Researcher: The target is a bacterial HPr family phosphocarrier protein: MKRAEVECVISNELGLHLRAAAALVKIAEGFTSEVTLYRDGMSANGKSIIALVTLAAAKGMRLRIVAEGSDADEAVSALGVLVSDGFGEST

The starting binder is a nanobody: QVQLAESGGGLVQPGGSLRLSCSASGGTSRIIVTGWYRQAPGKQRELVASIIEVGGDKTNYADSVKGRFTISRDNVEKRVYLEMNNLKPEDTAVYYCNARDIRGGYWGQGTQVTVSS

Co-folded model of the target and the binder:
């Protein structure tokens, strides 16, 4: 079972709010790997919008995305791009 | 909207070869990951091979297919291929083409590969 991780920094003004969390889940759900996001000592299931919003990840905070499964490398690559692009939001 | 279509599946004897093809239409978005998944009855869908297109193309393979399968892309024809050599009964599955951008993932309907004497 493969494991992969990436660290990224929140760049959009609203951070990991409802719309951003939904975008992340839409990408994460397409992977068979388990996906977990970490902010400091908190963690969230990357396939749960509610869990992600509860992280309260704001602009400038670091996230660690961990994937475990056959497509773990692919998952962290795609999710890293999403976060680095500010979840497709312009602010 | 990107649409994907797979072809090239079929019935083949153990040790045989097949080449799967995936064509893309309808979209111009920047693709982050392109890959092939497979799902056998009663099993989870698993990644077989991928091209990660961030920072320069990187190919990945499941351990079970390394040395036997090759993923490639034809940018002129807008196609992704999976060359499968030395096929084994455990490779029997429905094979799905997948592509992902920052908006989500796109799947084909699948093509059956059956390896049986």
């Amino acid at each position: 079972m493969k494991r992969a991780e990436v660290e990224c920094v929140i760049s959009n003004e609203l951070g990991l709010h409802l719309r951003a969390a939904a975008a992340l889940v839409k990408i994460a759900e397409g992977f068979t790997s388990e996906v977990t996001l970490y902010r400091d000592g908190m963690s969230a299931n990357g396939k749960s919008i509610i869990a992600l919003v509860t992280l309260a990840a704001a602009k400038g905070m670091r996230l660690r995305i961990v994937a475990e499964g056959s497509d773990a490398d692919e998952a962290v690559s795609a999710l890293g791009v999403l976060v680095s692009d500010g979840f497709g939001e312009s602010t | 909207q990107v649409q994907l279509a797979e072809s090239g599946g079929g019935l083949v004897q153990p040790g045989g070869s097949l080449r799967l093809s995936c064509s893309a239409s309808g979209g111009t978005s920047r693709i982050i990951v392109t890959g092939w998944y497979r799902q056998a009855p009663g099993k989870q869908r698993e990644l077989v091979a991928s091209i990660i297109e961030v920072g320069g193309d990187k190919t990945n393979y499941a351990d079970s297919v390394k040395g036997r399968f090759t993923i490639s892309r034809d940018n002129v024809e807008k196609r992704v291929y999976l060359e499968m050599n030395n096929l084994k009964p455990e490779d029997t599955a429905v094979y799905y083409c997948n592509a992902r951008d920052i908006r989500g993932g796109y799947w084909g309907q699948g093509t059956q590969v059956t390896v049986s004497s």

Where do they meet?

Modeller: On a largely helical face of the target. Binder Ile32, Val54 and Ile102 cover a hydrophobic patch formed by target Ala78, Val81 and Leu82, while binder Arg100 lies against target Gly30 and Phe31. Nearby, binder Val33 and Ile52 rest on target Glu74, and binder Tyr37, Ser50 and Asn60 hydrogen-bond to the acidic pair Asp71 and Glu74. Numbering is sequential along each chain, with no antibody scheme.

Every structure and change in binding here is a prediction, not a measurement. Each mutant is compared with the template, the best nanobody so far.

Researcher: What does Arg100→Lys do in CDR3?

Modeller: It ranks far worse. Arginine lies against target Gly30 and Phe31 and hydrogen-bonds to the Gly30 backbone, whereas lysine yields no reliable binding pose. Positive charge alone is evidently insufficient, and arginine's flat guanidinium group may be what suits this surface.

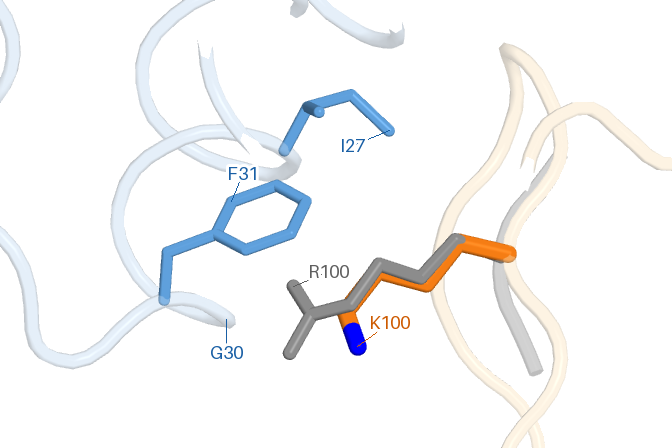
Arg100→Lys beside target Ile27, Gly30 and Phe31, with the old side chain gray, the new one orange and target residues blue. The close-ups each come from a single predicted structure, whose polar contacts are dashed; the text follows the consensus of the predictions, so the two can differ.

Researcher: And Arg103→His, further along that loop?

Modeller: The ranking is about the same, so the template stays. Arginine only grazes target Lys26 and Ile27. The histidine mutant has a backbone hydrogen bond to Lys26, with no evident benefit.

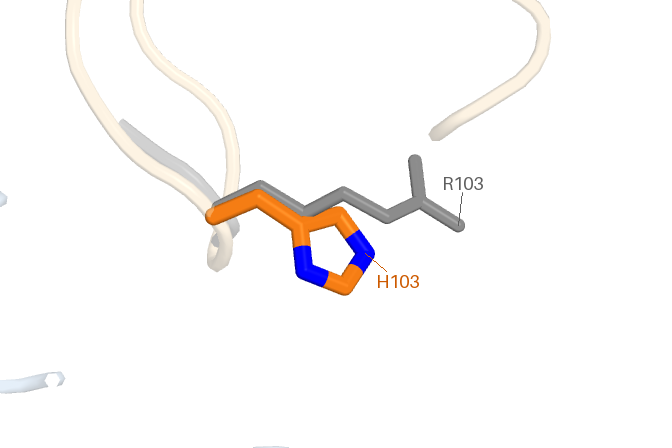
Arg103→His, with no target residue close enough to draw.

Researcher: What about Arg100→Phe?

Modeller: The modelled interface improves, and this becomes the template. Phenylalanine keeps the contacts with target Gly30 and Phe31 but gives up the hydrogen bond. Glycine has no side chain, so a flat ring can probably settle close against it while meeting the neighbouring aromatic residue.

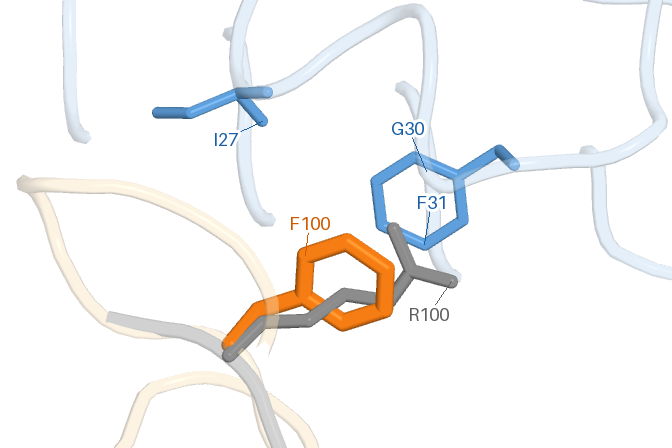
Arg100→Phe with target Ile27, Gly30 and Phe31.

Researcher: How do Thr28→Ser in CDR1, Asp101→Thr and Arg103→Leu fare together?

Modeller: They are predicted to strengthen binding, and all three carry forward. Before and after, binder position 28 has no lasting contact, 101 skims target Ile27, and 103 skims target Lys26. Binder Ile102 even loses its contact with target Asp85. Removing a positive charge near Lys26 might help, but the contacts don't explain the gain or single out a mutation.

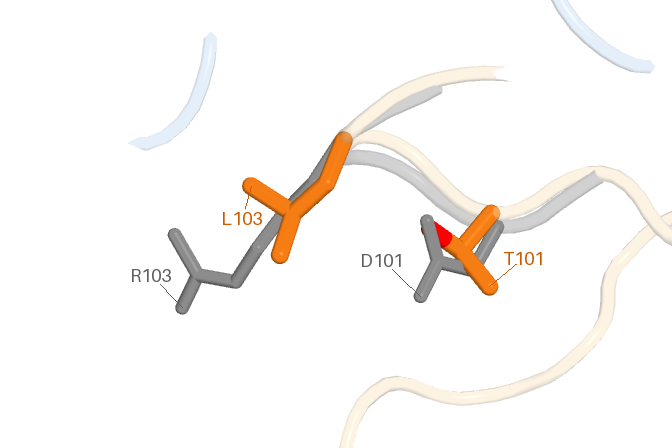
Arg103→Leu and Asp101→Thr, with no target residue near enough to show.

Researcher: What happens with Arg30→Pro, Phe100→Trp and Ile102→Phe?

Modeller: The modelled interface deteriorates sharply. Tryptophan adds target Ile27 to the Gly30 and Phe31 contacts, and binder Phe102 reaches target Gly88 as well as Leu82. Proline loses arginine's faint contact with target Val81. The larger rings may fit awkwardly, or proline may distort CDR1, so touching more residues is no guarantee of a better fit.

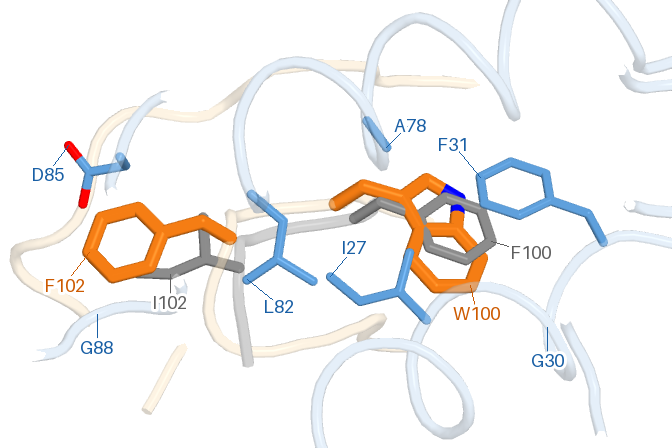
Phe100→Trp and Ile102→Phe among target Ile27, Gly30, Phe31, Leu82 and Gly88.

Researcher: And Glu53→Ile with Gly55→Thr, in CDR2?

Modeller: This mutant ranks better and becomes the template. Neither position touches the target consistently, before or after, so any explanation is indirect. Losing a negative charge could suit this acidic site, or replacing glycine could stiffen the loop that carries binder Ile52 and Val54.

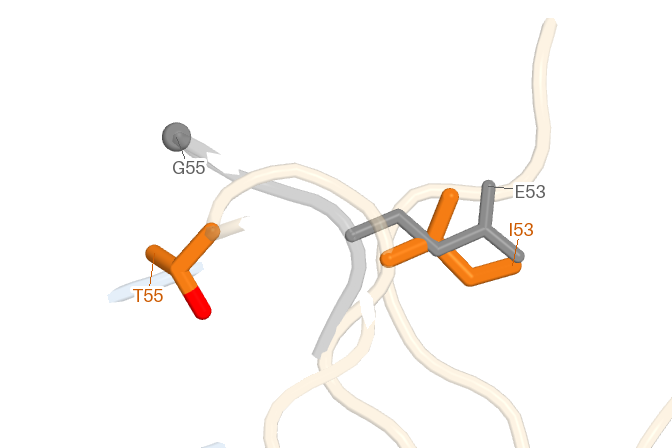
Glu53→Ile and Gly55→Thr, with no target residue within drawing range.

Researcher: How does Lys58→Arg with Leu103→Tyr compare?

Modeller: Predicted binding is essentially unchanged, and neither is kept. Both old and new side chains stay at the fringe, 58 by target Asp73 and 103 by target Lys26, which probably explains the tolerance.

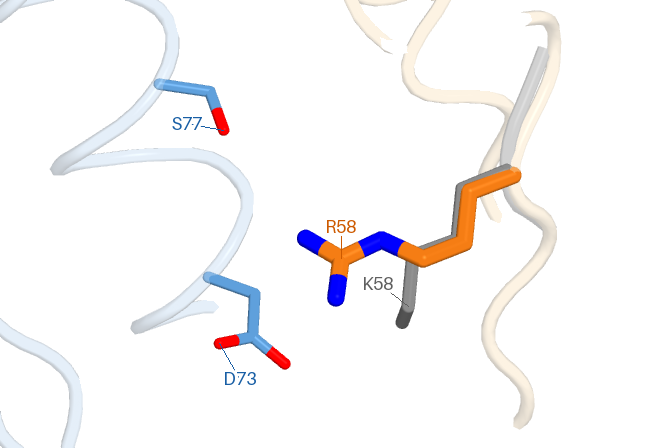
Lys58→Arg near target Asp73 and Ser77.

Researcher: What of Ile32→Glu, Ser50→Asp and Phe100→Leu?

Modeller: They rank much worse, with no dependable pose. In the template, binder Ile32 covers target Ala78 and Val81, and binder Ser50 hydrogen-bonds to target Glu74. The mutations would put one carboxylate on a hydrophobic patch and another beside an acid, while removing the ring at 100. Any of these could contribute.

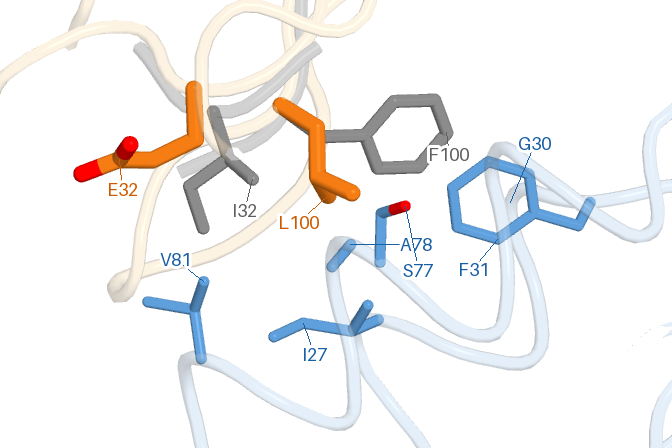
Phe100→Leu and Ile32→Glu laid onto the template's pose, with target Gly30, Phe31, Ala78 and Val81.

Researcher: And Val33→Asp with Phe100→Val?

Modeller: The pair is predicted to weaken binding greatly, and no convincing complex emerges. Binder Val33 rests against target Glu74, which would probably repel aspartate. Valine at 100 may also be too short to cover target Gly30 and Phe31.

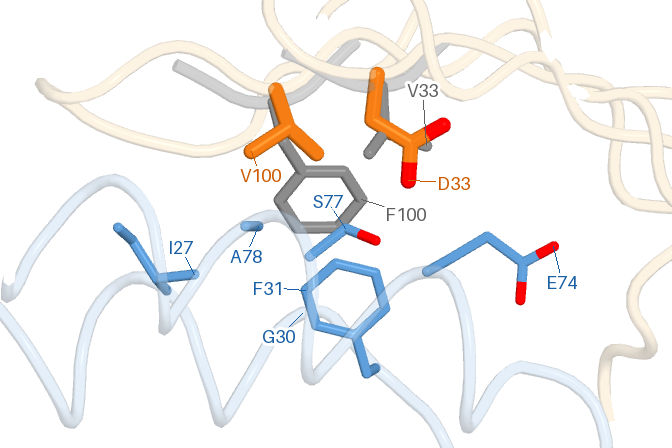
Phe100→Val and Val33→Asp superimposed on the template's pose, beside target Gly30, Phe31 and Glu74.

Researcher: What about Ser50→Trp, Phe100→Leu and Gly104→Glu?

Modeller: That mutant ranks far worse and has no trustworthy pose. Tryptophan would crowd the spot where serine bonds to target Glu74, leucine lacks the flat ring, and glutamate adds bulk and charge where glycine brushes target Lys26 and Ile27. Their effects can't be separated.

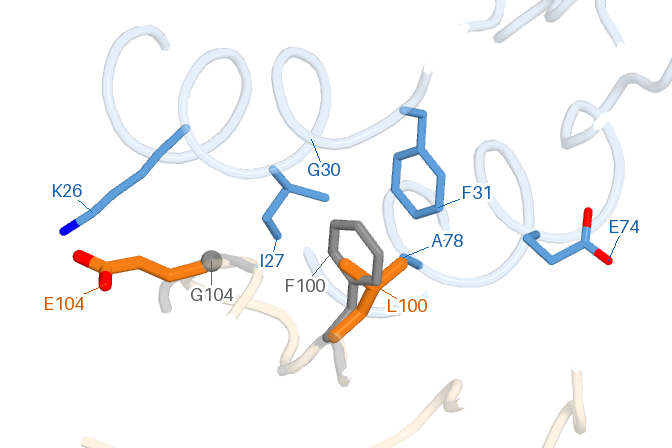
Phe100→Leu and Gly104→Glu placed on the template's pose, near target Lys26, Ile27, Gly30 and Phe31.

Researcher: And Ser50→Asp with Gly104→Trp?

Modeller: The modelled interface deteriorates severely, leaving the pose uncertain even with binder Phe100 intact. Aspartate would face target Glu74 with a like charge in place of a hydrogen-bond donor. Tryptophan might also be too large for glycine's place beside target Lys26 and Ile27.

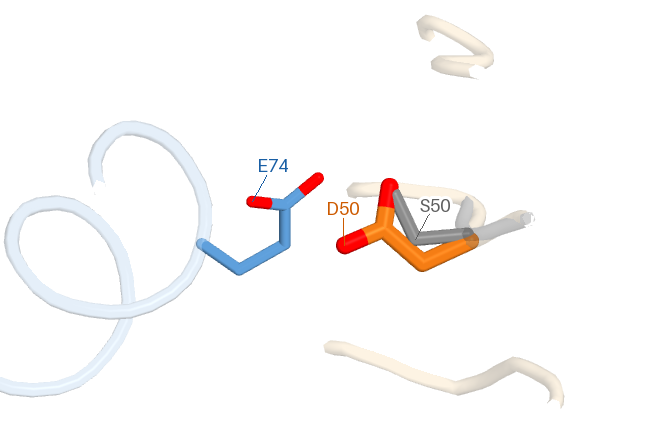
Ser50→Asp overlaid on the template's pose, next to target Glu74.

Researcher: How do Ile32→Arg, Ile52→Val and Leu103→Met do?

Modeller: The mutant is predicted to bind much more weakly. Binder Arg32 keeps target Val81 and forms a salt bridge with Asp85, but loses Ala78, which binder Val33 picks up. Isoleucine at 52 lies against target Asp73 and Glu74, whereas the shorter valine only grazes Glu74 and Ser77. Position 103 stays marginal. The salt bridge apparently cannot make up for looser packing.

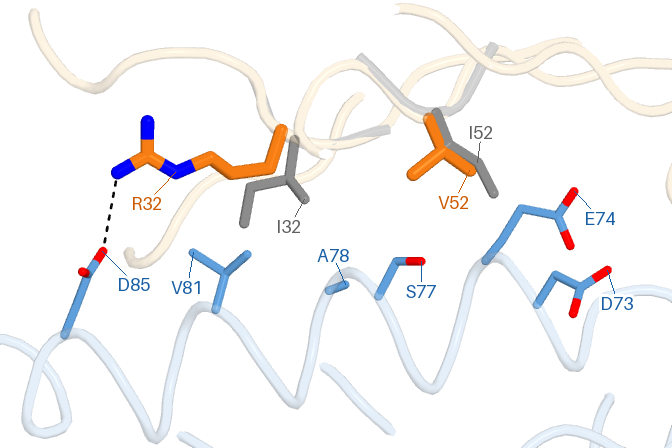
Ile32→Arg and Ile52→Val with target Asp73, Glu74, Ala78, Val81 and Asp85.

Researcher: What does Val33→Met do alone?

Modeller: It ranks far worse. Methionine keeps valine's contact with target Glu74 and extends to target Phe31. Since both side chains are hydrophobic, shape is the likely issue: this position seems to favor a compact one.

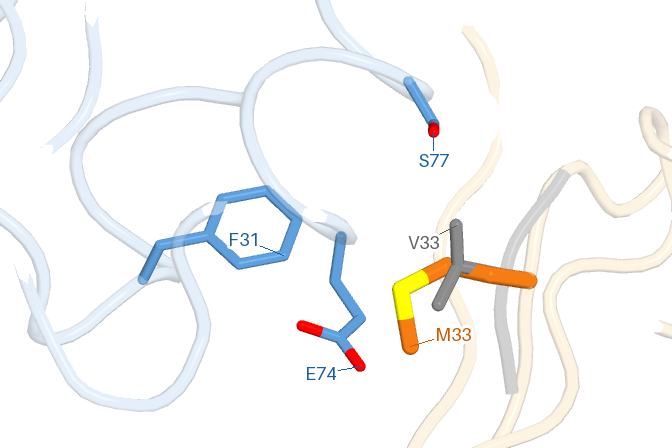
Val33→Met beside target Phe31, Glu74 and Ser77.

Researcher: And Ile52→Arg?

Modeller: The ranking hardly moves, and isoleucine stays. Arginine keeps the contacts with target Asp73 and Glu74 and adds Ser77, while binder Asn60 gains a hydrogen bond to target Lys2. No salt bridge appears despite the nearby acids, so arginine may simply supply similar packing.

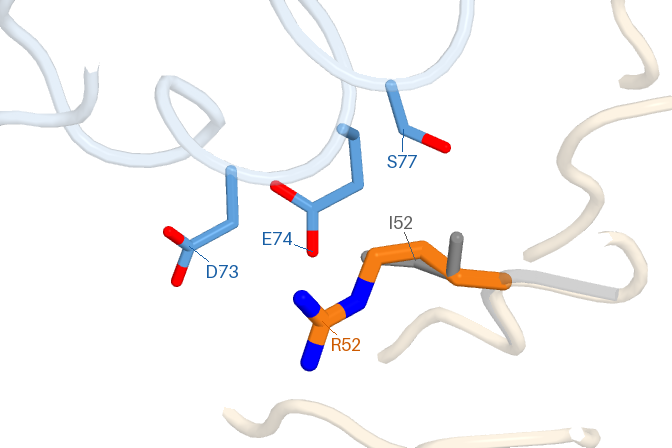
Ile52→Arg with target Asp73, Glu74 and Ser77.

Researcher: What about Thr101→Arg?

Modeller: A large weakening of binding is predicted. Either side chain only skims target Ile27, but contacts change elsewhere. Binder Ile32 loses target Ala78, and binder Ile102 trades target Leu82 for Asp85. Arginine may shift CDR3 and loosen its hold on the hydrophobic patch.

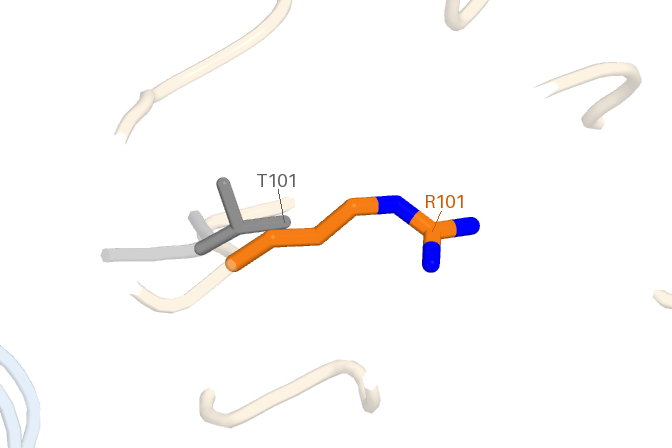
Thr101→Arg, with no target residue close enough to appear.

Researcher: And Ser50→Gly?

Modeller: The modelled interface deteriorates. Glycine loses the hydrogen bond to target Glu74 and scarcely reaches it. Binder Val33, Leu47 and Tyr61 gain contacts with target Phe31, Ser70 and Lys2, respectively, without compensating. This single mutation suggests that serine's small hydroxyl side chain matters.

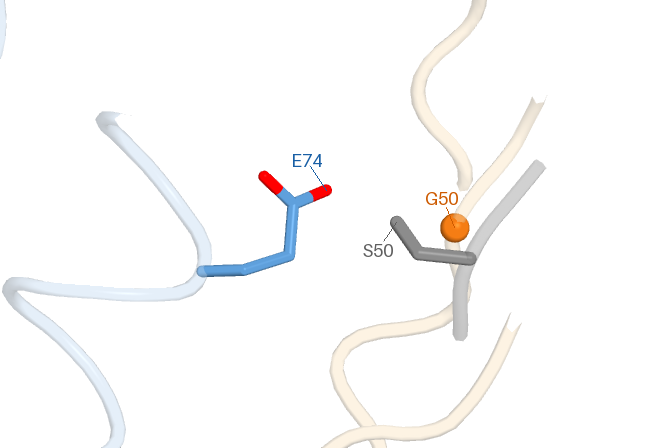
Ser50→Gly next to target Glu74.

Researcher: How does Thr34→Ser with Phe100→Tyr fare?

Modeller: It ranks worse. Tyrosine retains target Gly30 and Phe31, adds Ile27 and hydrogen-bonds to the Gly30 backbone, while binder position 34 has no stable contact either way. These contacts don't account for the decline. Burying the hydroxyl may carry a cost, or serine may support the loop less well.

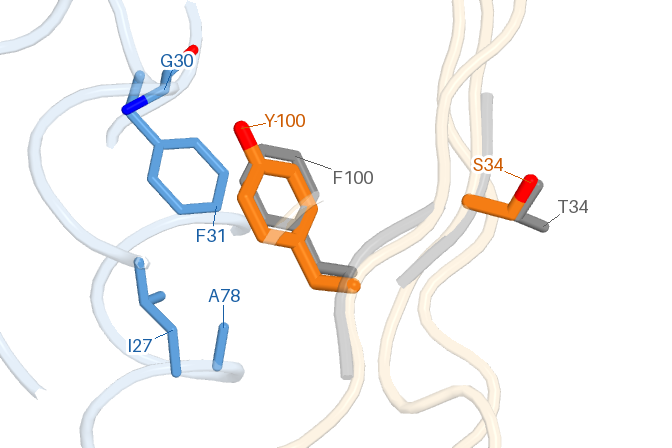
Phe100→Tyr and Thr34→Ser with target Ile27, Gly30, Phe31 and Ala78.

Researcher: What happens with Ile102→Leu, Leu103→Met and Gly105→Asp?

Modeller: The mutant ranks much worse and adopts a different pose. Binder position 102 leaves target Val81 and Leu82 for Phe87. Positions 103 and 105 both lose their light touch on target Lys26, and the new aspartate grazes target Arg19. The template's CDR3 sequence seems to help set the orientation, though no one mutation can be blamed.

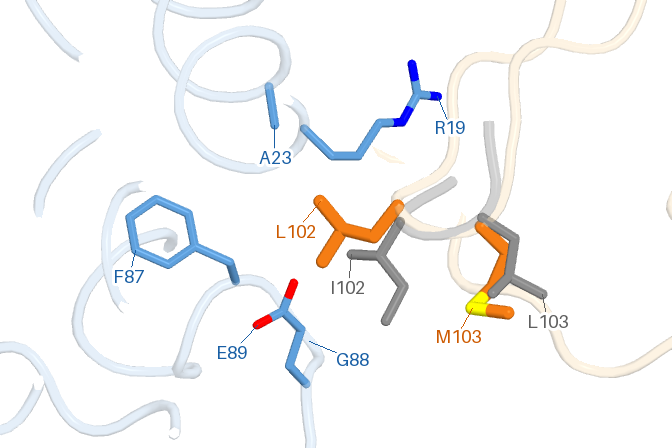
Ile102→Leu and Leu103→Met, with the old binder laid onto the new pose near target Arg19, Ala23 and Phe87.

Researcher: And Ile53→Val with Phe100→His?

Modeller: They are predicted to weaken binding, so the template stays. Histidine still meets target Gly30 and Phe31, position 53 remains out of steady contact, and binder Leu47 gains packing and a backbone hydrogen bond with target Ser70. The smaller, more polar ring may suit its site less well, but valine could also contribute.

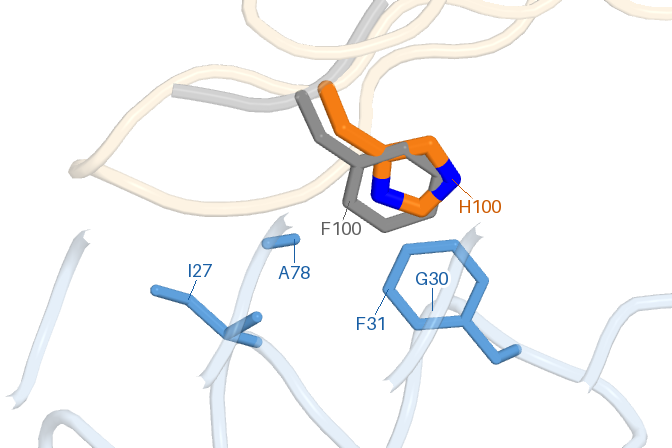
Phe100→His with target Ile27, Gly30, Phe31 and Ala78.

Researcher: Which design comes out best overall?

Modeller: The template carrying Thr28→Ser, Glu53→Ile, Gly55→Thr, Arg100→Phe, Asp101→Thr and Arg103→Leu. It ranks far better than the starting nanobody, and its interface is predicted with confidence. Its sequence is: QVQLAESGGGLVQPGGSLRLSCSASGGSSRIIVTGWYRQAPGKQRELVASIIIVTGDKTNYADSVKGRFTISRDNVEKRVYLEMNNLKPEDTAVYYCNAFTILGGYWGQGTQVTVSS

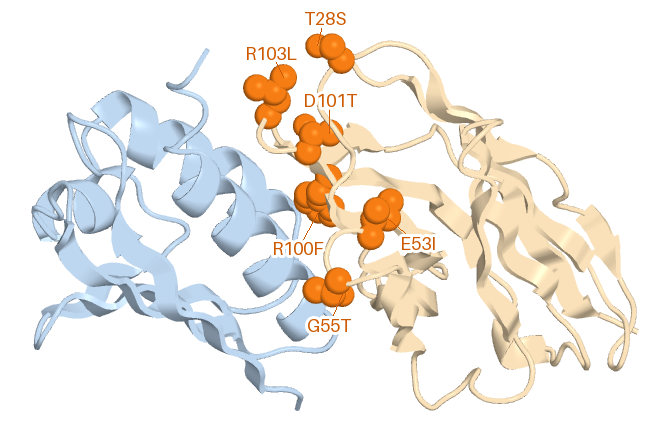
The whole final complex, with the target pale blue, the binder pale orange and side chains that differ from the start as orange spheres.

Researcher: So what does this target want from a binder?

Modeller: The predictions favor a flat, nonpolar ring at binder position 100, against target Gly30 and Phe31. Phenylalanine improves on arginine and lysine does far worse, while the other replacements rank worse only in combinations. They also favor branched hydrophobic side chains, binder Ile32, Val54 and Ile102, over target Ala78, Val81 and Leu82.

At target Asp71 and Glu74, the favored partners are neutral hydrogen-bond donors, binder Tyr37, Ser50 and Asn60, supported by Leu47 and a compact Val33. Position 52 accepts isoleucine or arginine. Peripheral positions in CDR2 and CDR3 offer gains too, with uncharged residues kept at 53, 101 and 103, although those arrive in groups.

The predictions argue against methionine at 33, glycine at 50 and arginine at 101. Less directly, they discourage acids facing target Glu74 and charges on the hydrophobic patch. Extra contacts alone are a poor guide, and the designs that rank best preserve the existing packing.